Researcher: The target is the XisI protein from Nostocales: MDTQSITVTNQTVEDSHNTVEAPIKETYRKLITEVLSAHADLPEDNLQIKIVTIFDTHSDRYQLLRTGWNGSKHIFNPILHVDIIEDKVWIQINKTDIEIGEEFAKVGIPKSNIVLGLIPPHLRAYNPEYCIL

The starting design is a 72-residue minibinder: MPYEDLTEEERQARHRANMDKVLEYAARNRPELTRQEVLQIGAEAYPETDEEIERAIDNYLAGGYVPLGRRR

Co-folded model of the target and the binder:
Amino acid sequence: MDTQSITVTNQTVEDSHNTVEAPIKETYRKLITEVLSAHADLPEDNLQIKIVTIFDTHSDRYQLLRTGWNGSKHIFNPILHVDIIEDKVWIQINKTDIEIGEEFAKVGIPKSNIVLGLIPPHLRAYNPEYCIL
Amino acid sequence: MPYEDLTEEERQARHRANMDKVLEYAARNRPELTRQEVLQIGAEAYPETDEEIERAIDNYLAGGYVPLGRRR
Repeated sequence: MDTQSITVTNQTVEDSHNTVEAPIKETYRKLITEVLSAHADLPEDNLQIKIVTIFDTHSDRYQLLRTGWNGSKHIFNPILHVDIIEDKVWIQINKTDIEIGEEFAKVGIPKSNIVLGLIPPHLRAYNPEYCIL
Repeated sequence: MPYEDLTEEERQARHRANMDKVLEYAARNRPELTRQEVLQIGAEAYPETDEEIERAIDNYLAGGYVPLGRRR
């Protein structure tokens, strides 16, 4: 939190205002990582395949990666990818049967702040409850 | 009129009309697919006939789709 605020900069009594602004993004980071983590690291019959998390809270990029071997086939690809961009949660890749937008909504991220980035902009109005950007 | 001569608005309108066909097909024939999945299939493949739609669905399910066991 105090990466810059309590400063240094002769910060006035407004330090509490700066702190209040940070919580919404931090809340989304927490919720996204909790939801995605629930889908990773579960036991599978094929012990050579794992679903692992890749979370970068610095750039707000959050991913599930499927990695391993199915026989002689090398498996290495993202199956879910989410960004936070300008206060919106962007679903960029979903190659799973998870309704991830619904799961985000259930934990408190309003659909109006979720963009279906895996759909071209001119088709996003087919899901008008989501943010249309 | 050739596709490259269309305005962006005209191209988008054709894409939406095509997508309506894809959504109708999937609602009748593949009710197990979510609306988001169907939109993604139609946007990526741009299938125009029922045969093309079915092939696009099969390709989607075969190429990188990962059911995580929520189907119960």

Where do they meet?

Modeller: Binder helices 1 and 2 cover the target's L118 to Y126 stretch, while the binder's C-terminal loop runs along target K95 to I98. All structures and effects on binding here come from computation rather than experiment.

Researcher: What about R to A at position 16 in helix 1, with R to Y at 35 in helix 2?

Modeller: That candidate is expected to be a weaker binder, so the start remains the baseline. Both positions keep their hydrogen bonds to target Y126, leaving the decline unexplained by contacts.

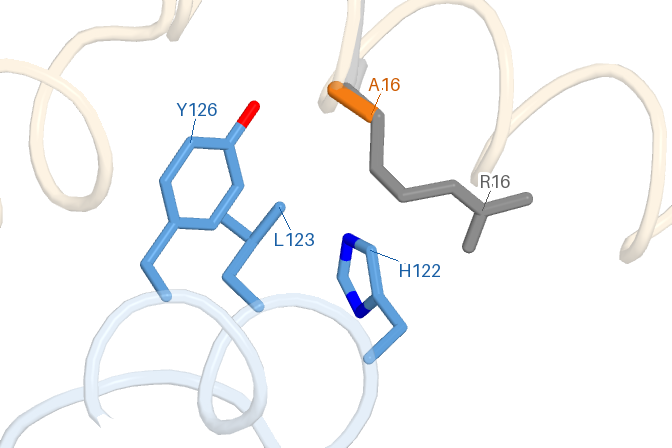
R to A at position 16, with the old side chain gray, the new orange, and target H122, L123 and Y126 blue. Here and below, any dashes link polar atoms that lie close in one sampled model; only those that persist from model to model count as bonds in the text.

Researcher: Q to N at position 12 and L to M at 23, both in helix 1?

Modeller: A stronger binder is expected, and this becomes the baseline. The shorter amide adds a hydrogen bond to target H122, while flexible methionine keeps the contact with target Y126. Binder M19 and R71 also gain contacts with target L123 and D97, respectively. Either replacement could be responsible.

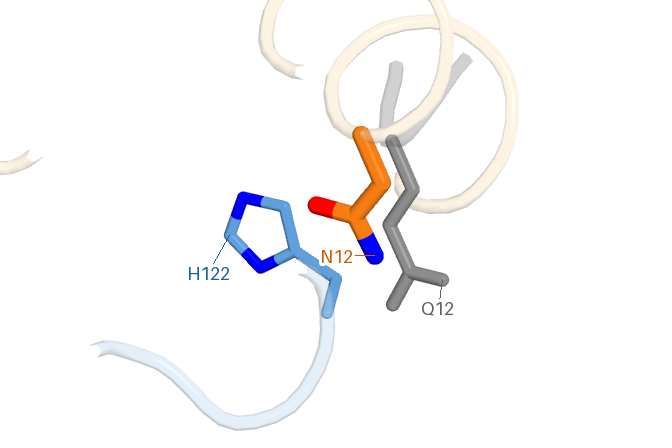
Q to N at position 12, beside target H122.

Researcher: G to A at position 64 and R to E at 70, in the C-terminal loop?

Modeller: The prediction is probably a weaker binder, so the baseline stays. Position 64 only grazes the target either way. In the baseline, binder R70 hydrogen-bonds to target H39 and rests against I98. Glutamate loses both and sits near target D97, where like charges may repel.

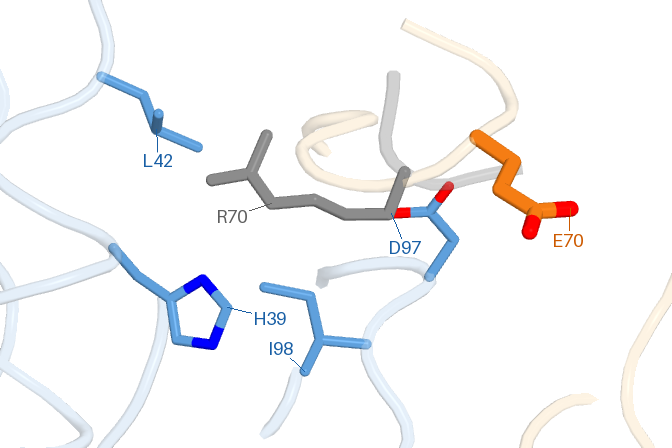
R to E at position 70, with target H39, L42, D97 and I98.

Researcher: L to F at position 39 in helix 2, and Y to L at loop position 65?

Modeller: This is expected to be a far weaker binder. The original leucine lies against target Y126, and the tyrosine against target T96 and D97. The candidate cannot be placed reliably, so its contacts offer no explanation.

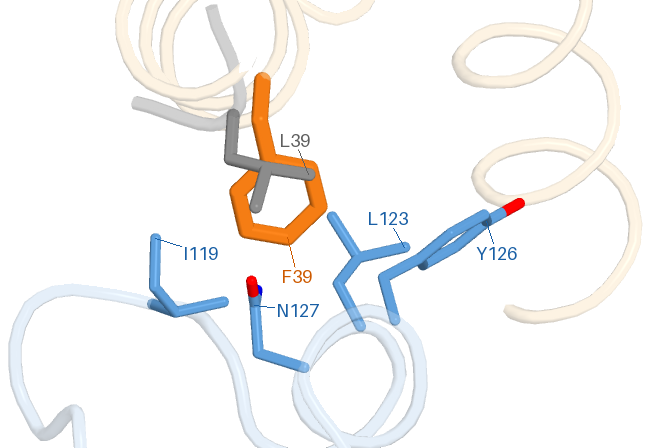
L to F at position 39, with target I119, L123, Y126 and N127.

Researcher: R to E at position 70 again, now with R to A at 71?

Modeller: We expect a weaker binder. The arginines reach target H39, I98 and D97, whereas neither replacement holds a lasting contact. Removing positive charge near acidic D97 may contribute.

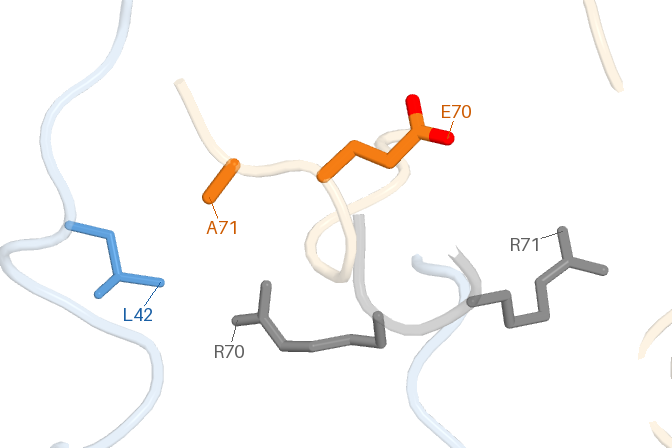
R to E at position 70 and R to A at 71, with target L42 and the old binder overlaid on the new pose.

Researcher: Y to W at position 60, in helix 3?

Modeller: It is expected to be a stronger binder, and W60 joins the baseline. Tyrosine has no stable target contact, while the larger ring just brushes target K95. The benefit may be indirect: binder R16 gains a hydrogen bond to the target's H122 backbone, and binder L39 meets target I119.

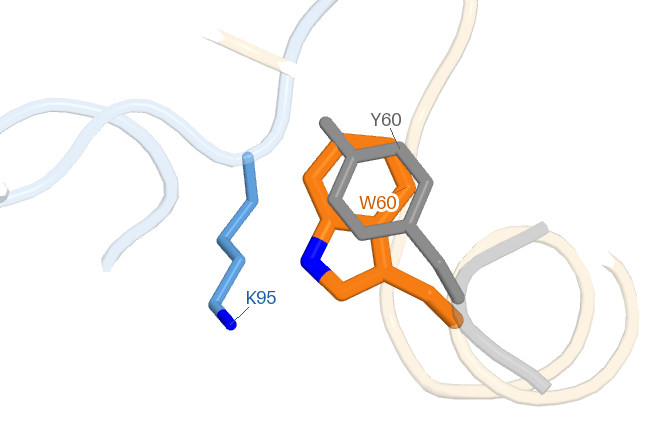
Y to W at position 60, beside target K95.

Researcher: D to W at position 20 in helix 1, with R to Q at 70?

Modeller: A far weaker binder is expected. Tryptophan lies against target Y126 but lacks aspartate's hydrogen bond to it. Glutamine gives up arginine's hydrogen bonds to target H39 and D97 and its packing against L42 and I98. Both losses plausibly matter.

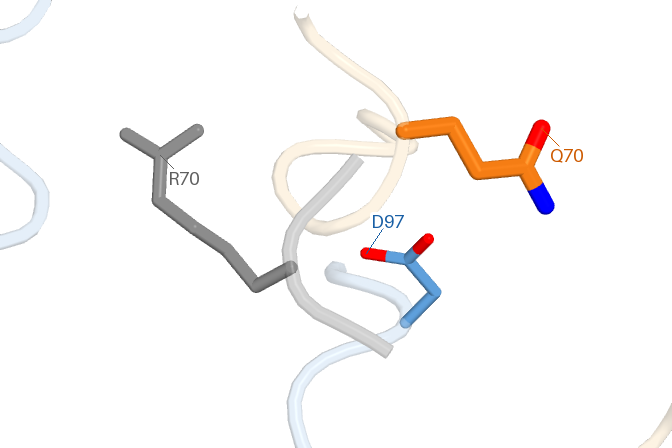
R to Q at position 70, with target D97 and the old binder overlaid on the new pose.

Researcher: What if N goes back to Q at position 12?

Modeller: That is expected to be a weaker binder, which supports asparagine in its own right. Both amides touch target H122, but the longer one may shift helix 1, since binder R16 loses its bond to the H122 backbone.

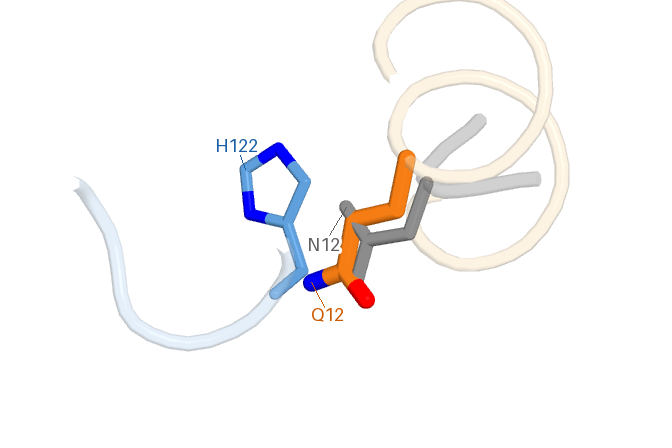
N to Q at position 12, beside target H122.

Researcher: D to R at position 20, and E to R at 44 in helix 2?

Modeller: The expectation is a weaker binder. Position 20 loses its hydrogen bond to target Y126, and position 44 trades a salt bridge with target K95 for a hydrogen bond to the target's L118 backbone. The acids seem better matched, though their contributions aren't separated.

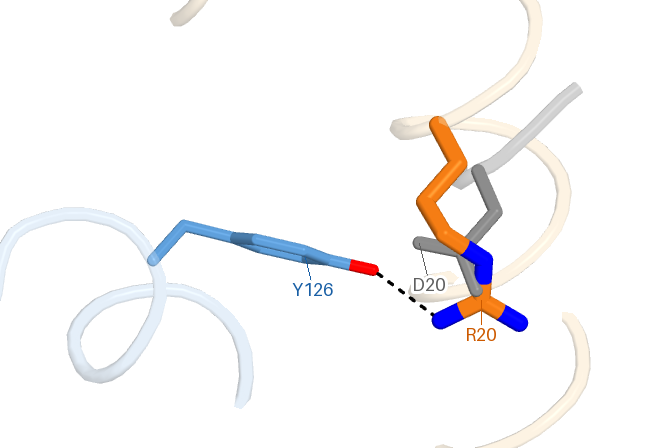
D to R at position 20, beside target Y126.

Researcher: M to V at position 23, with Y to N at 65?

Modeller: This candidate is expected to be a much weaker binder. Valine falls short of target Y126, and asparagine touches only T96 where tyrosine spans target K95 to D97. Smaller side chains likely leave both patches less covered.

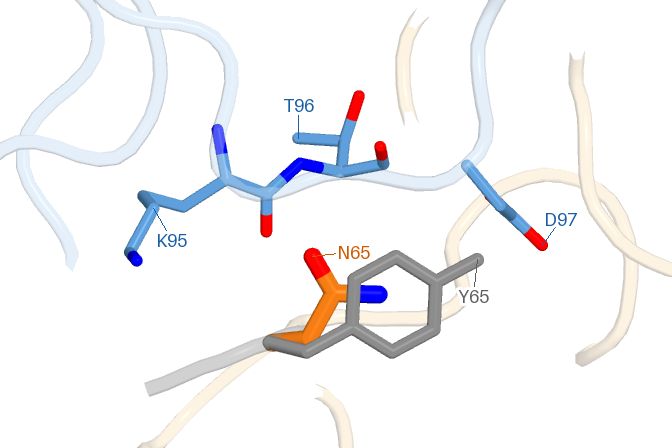
Y to N at position 65, with target K95, T96 and D97.

Researcher: N to D at position 12, and V to M at loop position 66?

Modeller: A weaker binder is predicted. Aspartate adds a hydrogen bond to target H122, and methionine adds packing against target I51 and I79. However, binder R16 loses its bond to H122 and binder M23 leaves target Y126, which may outweigh those gains.

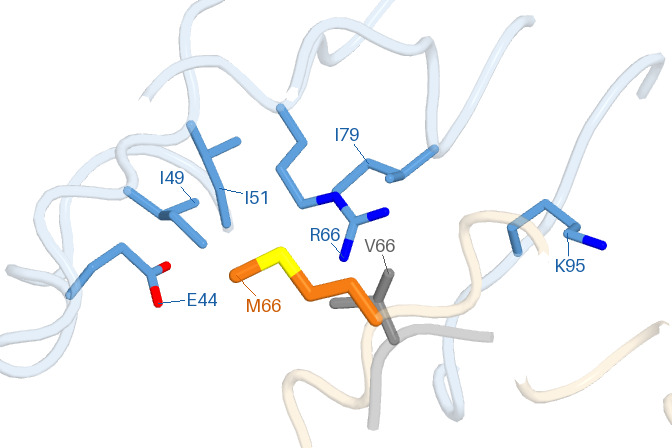
V to M at position 66, with target E44, I49, I51, R66, I79 and K95.

Researcher: H to L at position 15, in helix 1?

Modeller: It is expected to be a weaker binder. Leucine still touches target H122 but cannot form histidine's side-chain hydrogen bond to it. With no other contacts changing, that bond is the likely difference.

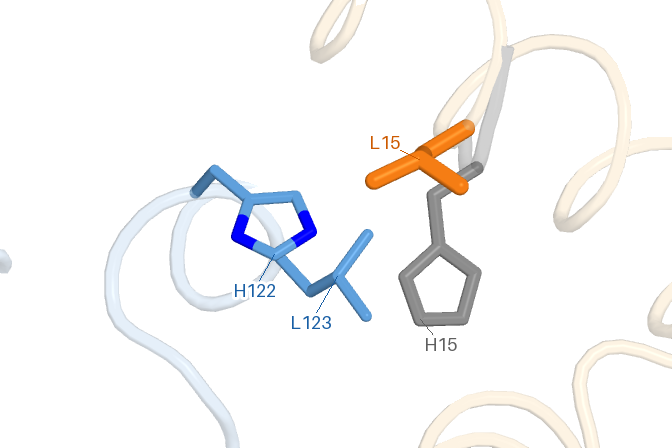
H to L at position 15, with target H122 and L123.

Researcher: A to W at position 43, in helix 2?

Modeller: We expect a weaker binder. Both residues sit against target P120, but binder R16, M19 and M23 lose contacts with target H122, L123 and Y126, respectively. The bulky ring may nudge helix 1 out of place.

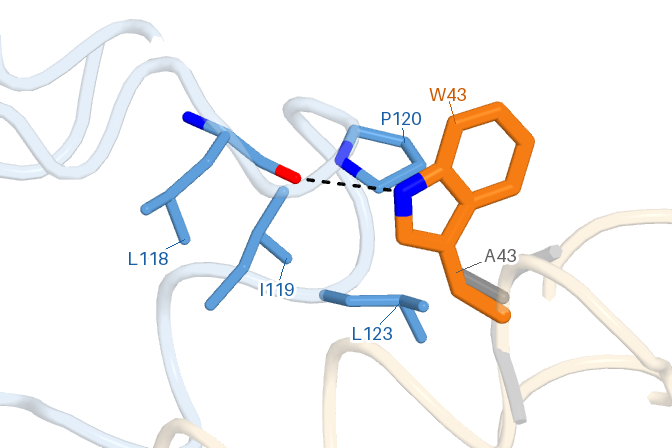
A to W at position 43, with target L118, I119, P120 and L123.

Researcher: D to A at position 20, with L to V at 39?

Modeller: That pair is expected to give a far weaker binder. Alanine loses the hydrogen bond to target Y126, and valine keeps target I119 but no longer reaches Y126. Loosening two contacts with one ring may explain the large drop.

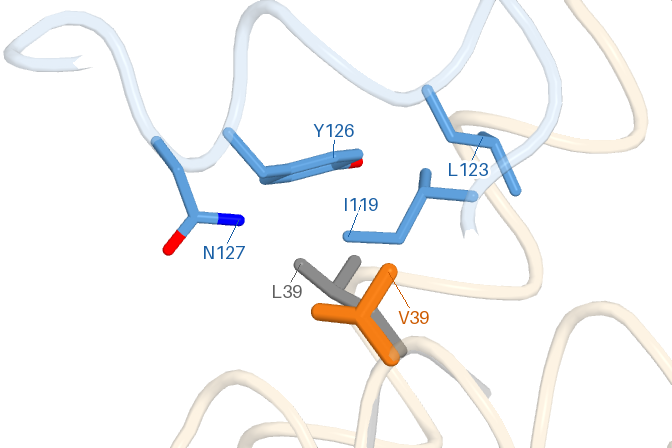
L to V at position 39, with target I119, L123, Y126 and N127.

Researcher: P to H at position 67 and L to R at 68, in the loop?

Modeller: The prediction is a weaker binder. Position 67 only skims target D97 either way. Arginine gains a salt bridge with target E44 and hydrogen bonds to the target backbone at H39 and L42, but drops leucine's contact with target I51, while binder R70 loses a bond to H39. The new polar contacts may not repay those losses.

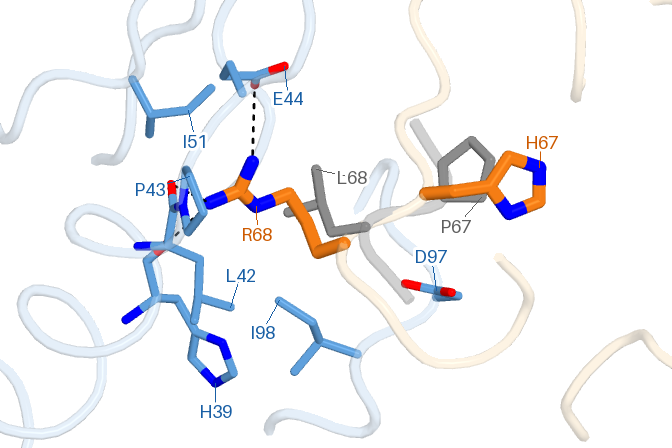
L to R at position 68 and P to H at 67, with target residues including H39, L42, E44, I51 and D97.

Researcher: L to N at position 39, and R to I at the terminal position 72?

Modeller: This is expected to be a stronger binder, and both replacements enter the baseline. Asparagine keeps the contact with target I119 and exchanges packing against Y126 for a hydrogen bond to target N127. Binder R35 gains a salt bridge with target E129 and binder Y46 meets target L123, though binder M19, R70 and R71 lose contacts. Position 72 has no persistent target partner before or after, so N39 is the likelier cause, but it isn't isolated.

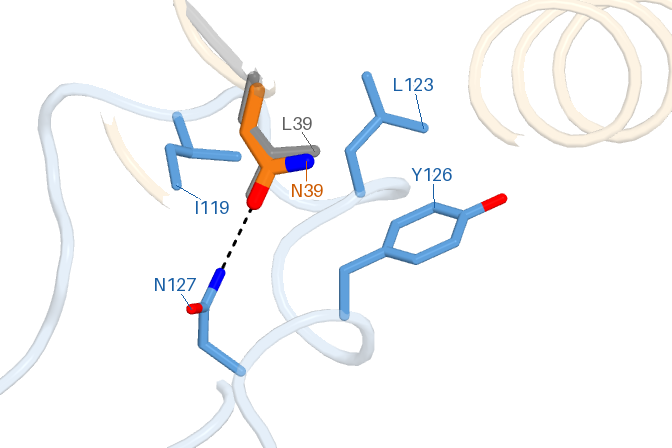
L to N at position 39, with target I119, L123, Y126 and N127.

Researcher: M to I at position 23, with A to P at 43?

Modeller: A far weaker binder is expected. Isoleucine retains target Y126, and proline touches target L123 as well as P120, so these contacts don't explain it. Proline lacks a backbone NH and may distort helix 2.

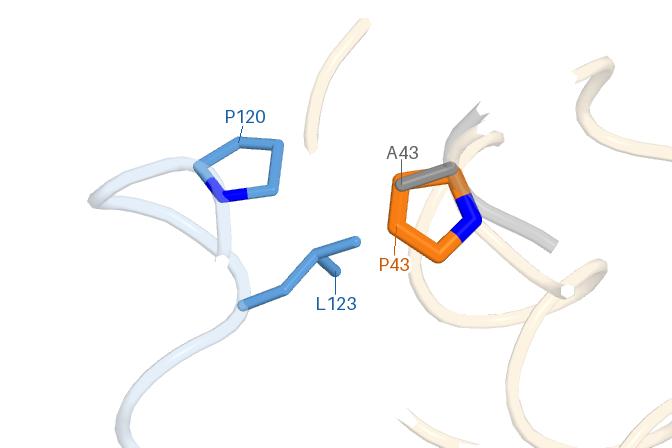
A to P at position 43, with target P120 and L123.

Researcher: V to Q at position 66?

Modeller: It is expected to be a weaker binder. Glutamine keeps the backbone hydrogen bond with target K95 and the contact with target R66, and adds I79. Yet binder L68 leaves target I51, and binder Q36 and Y46 leave target L116 and L123. Compact valine may seat the loop better.

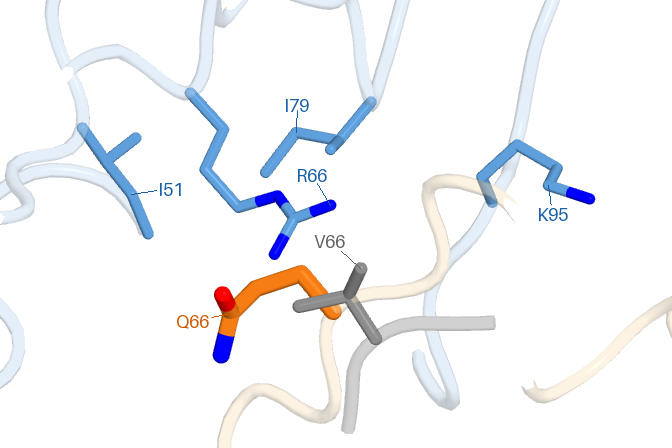
V to Q at position 66, with target I51, R66, I79 and K95.

Researcher: Which design is best overall?

Modeller: The one carrying N12, M23, N39, W60 and I72, which has a confidently predicted interface and is expected to be a far stronger binder than the start: MPYEDLTEEERNARHRANMDKVMEYAARNRPELTRQEVNQIGAEAYPETDEEIERAIDNWLAGGYVPLGRRI

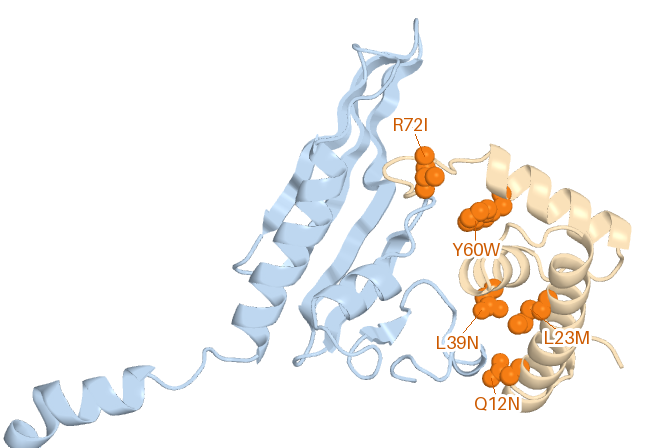
The final complex, with the target pale blue, the binder pale orange and side chains that differ from the start as orange spheres.

Researcher: What does this target want from a binder?

Modeller: On helix 1, the predictions favor polar N12 and H15 against target H122, with hydrogen-bonding D20 and flexible, hydrophobic M23 against target Y126. On helix 2, they favor small A43 against target P120 and, less certainly, N39 and R35 as polar partners for target N127 and E129. In helix 3, they prefer tryptophan to tyrosine at position 60. In the loop, they favor aromatic Y65 over target K95 to D97, with aliphatic V66 and L68 supplying packing and backbone hydrogen bonds.

They argue against bulk or proline at binder position 43, longer side chains at 66, glutamate at 70, and giving up the hydrogen bonds at 15 and 20, although several of these lessons rest on paired replacements. An added contact deserves caution when it comes with losses elsewhere in the interface.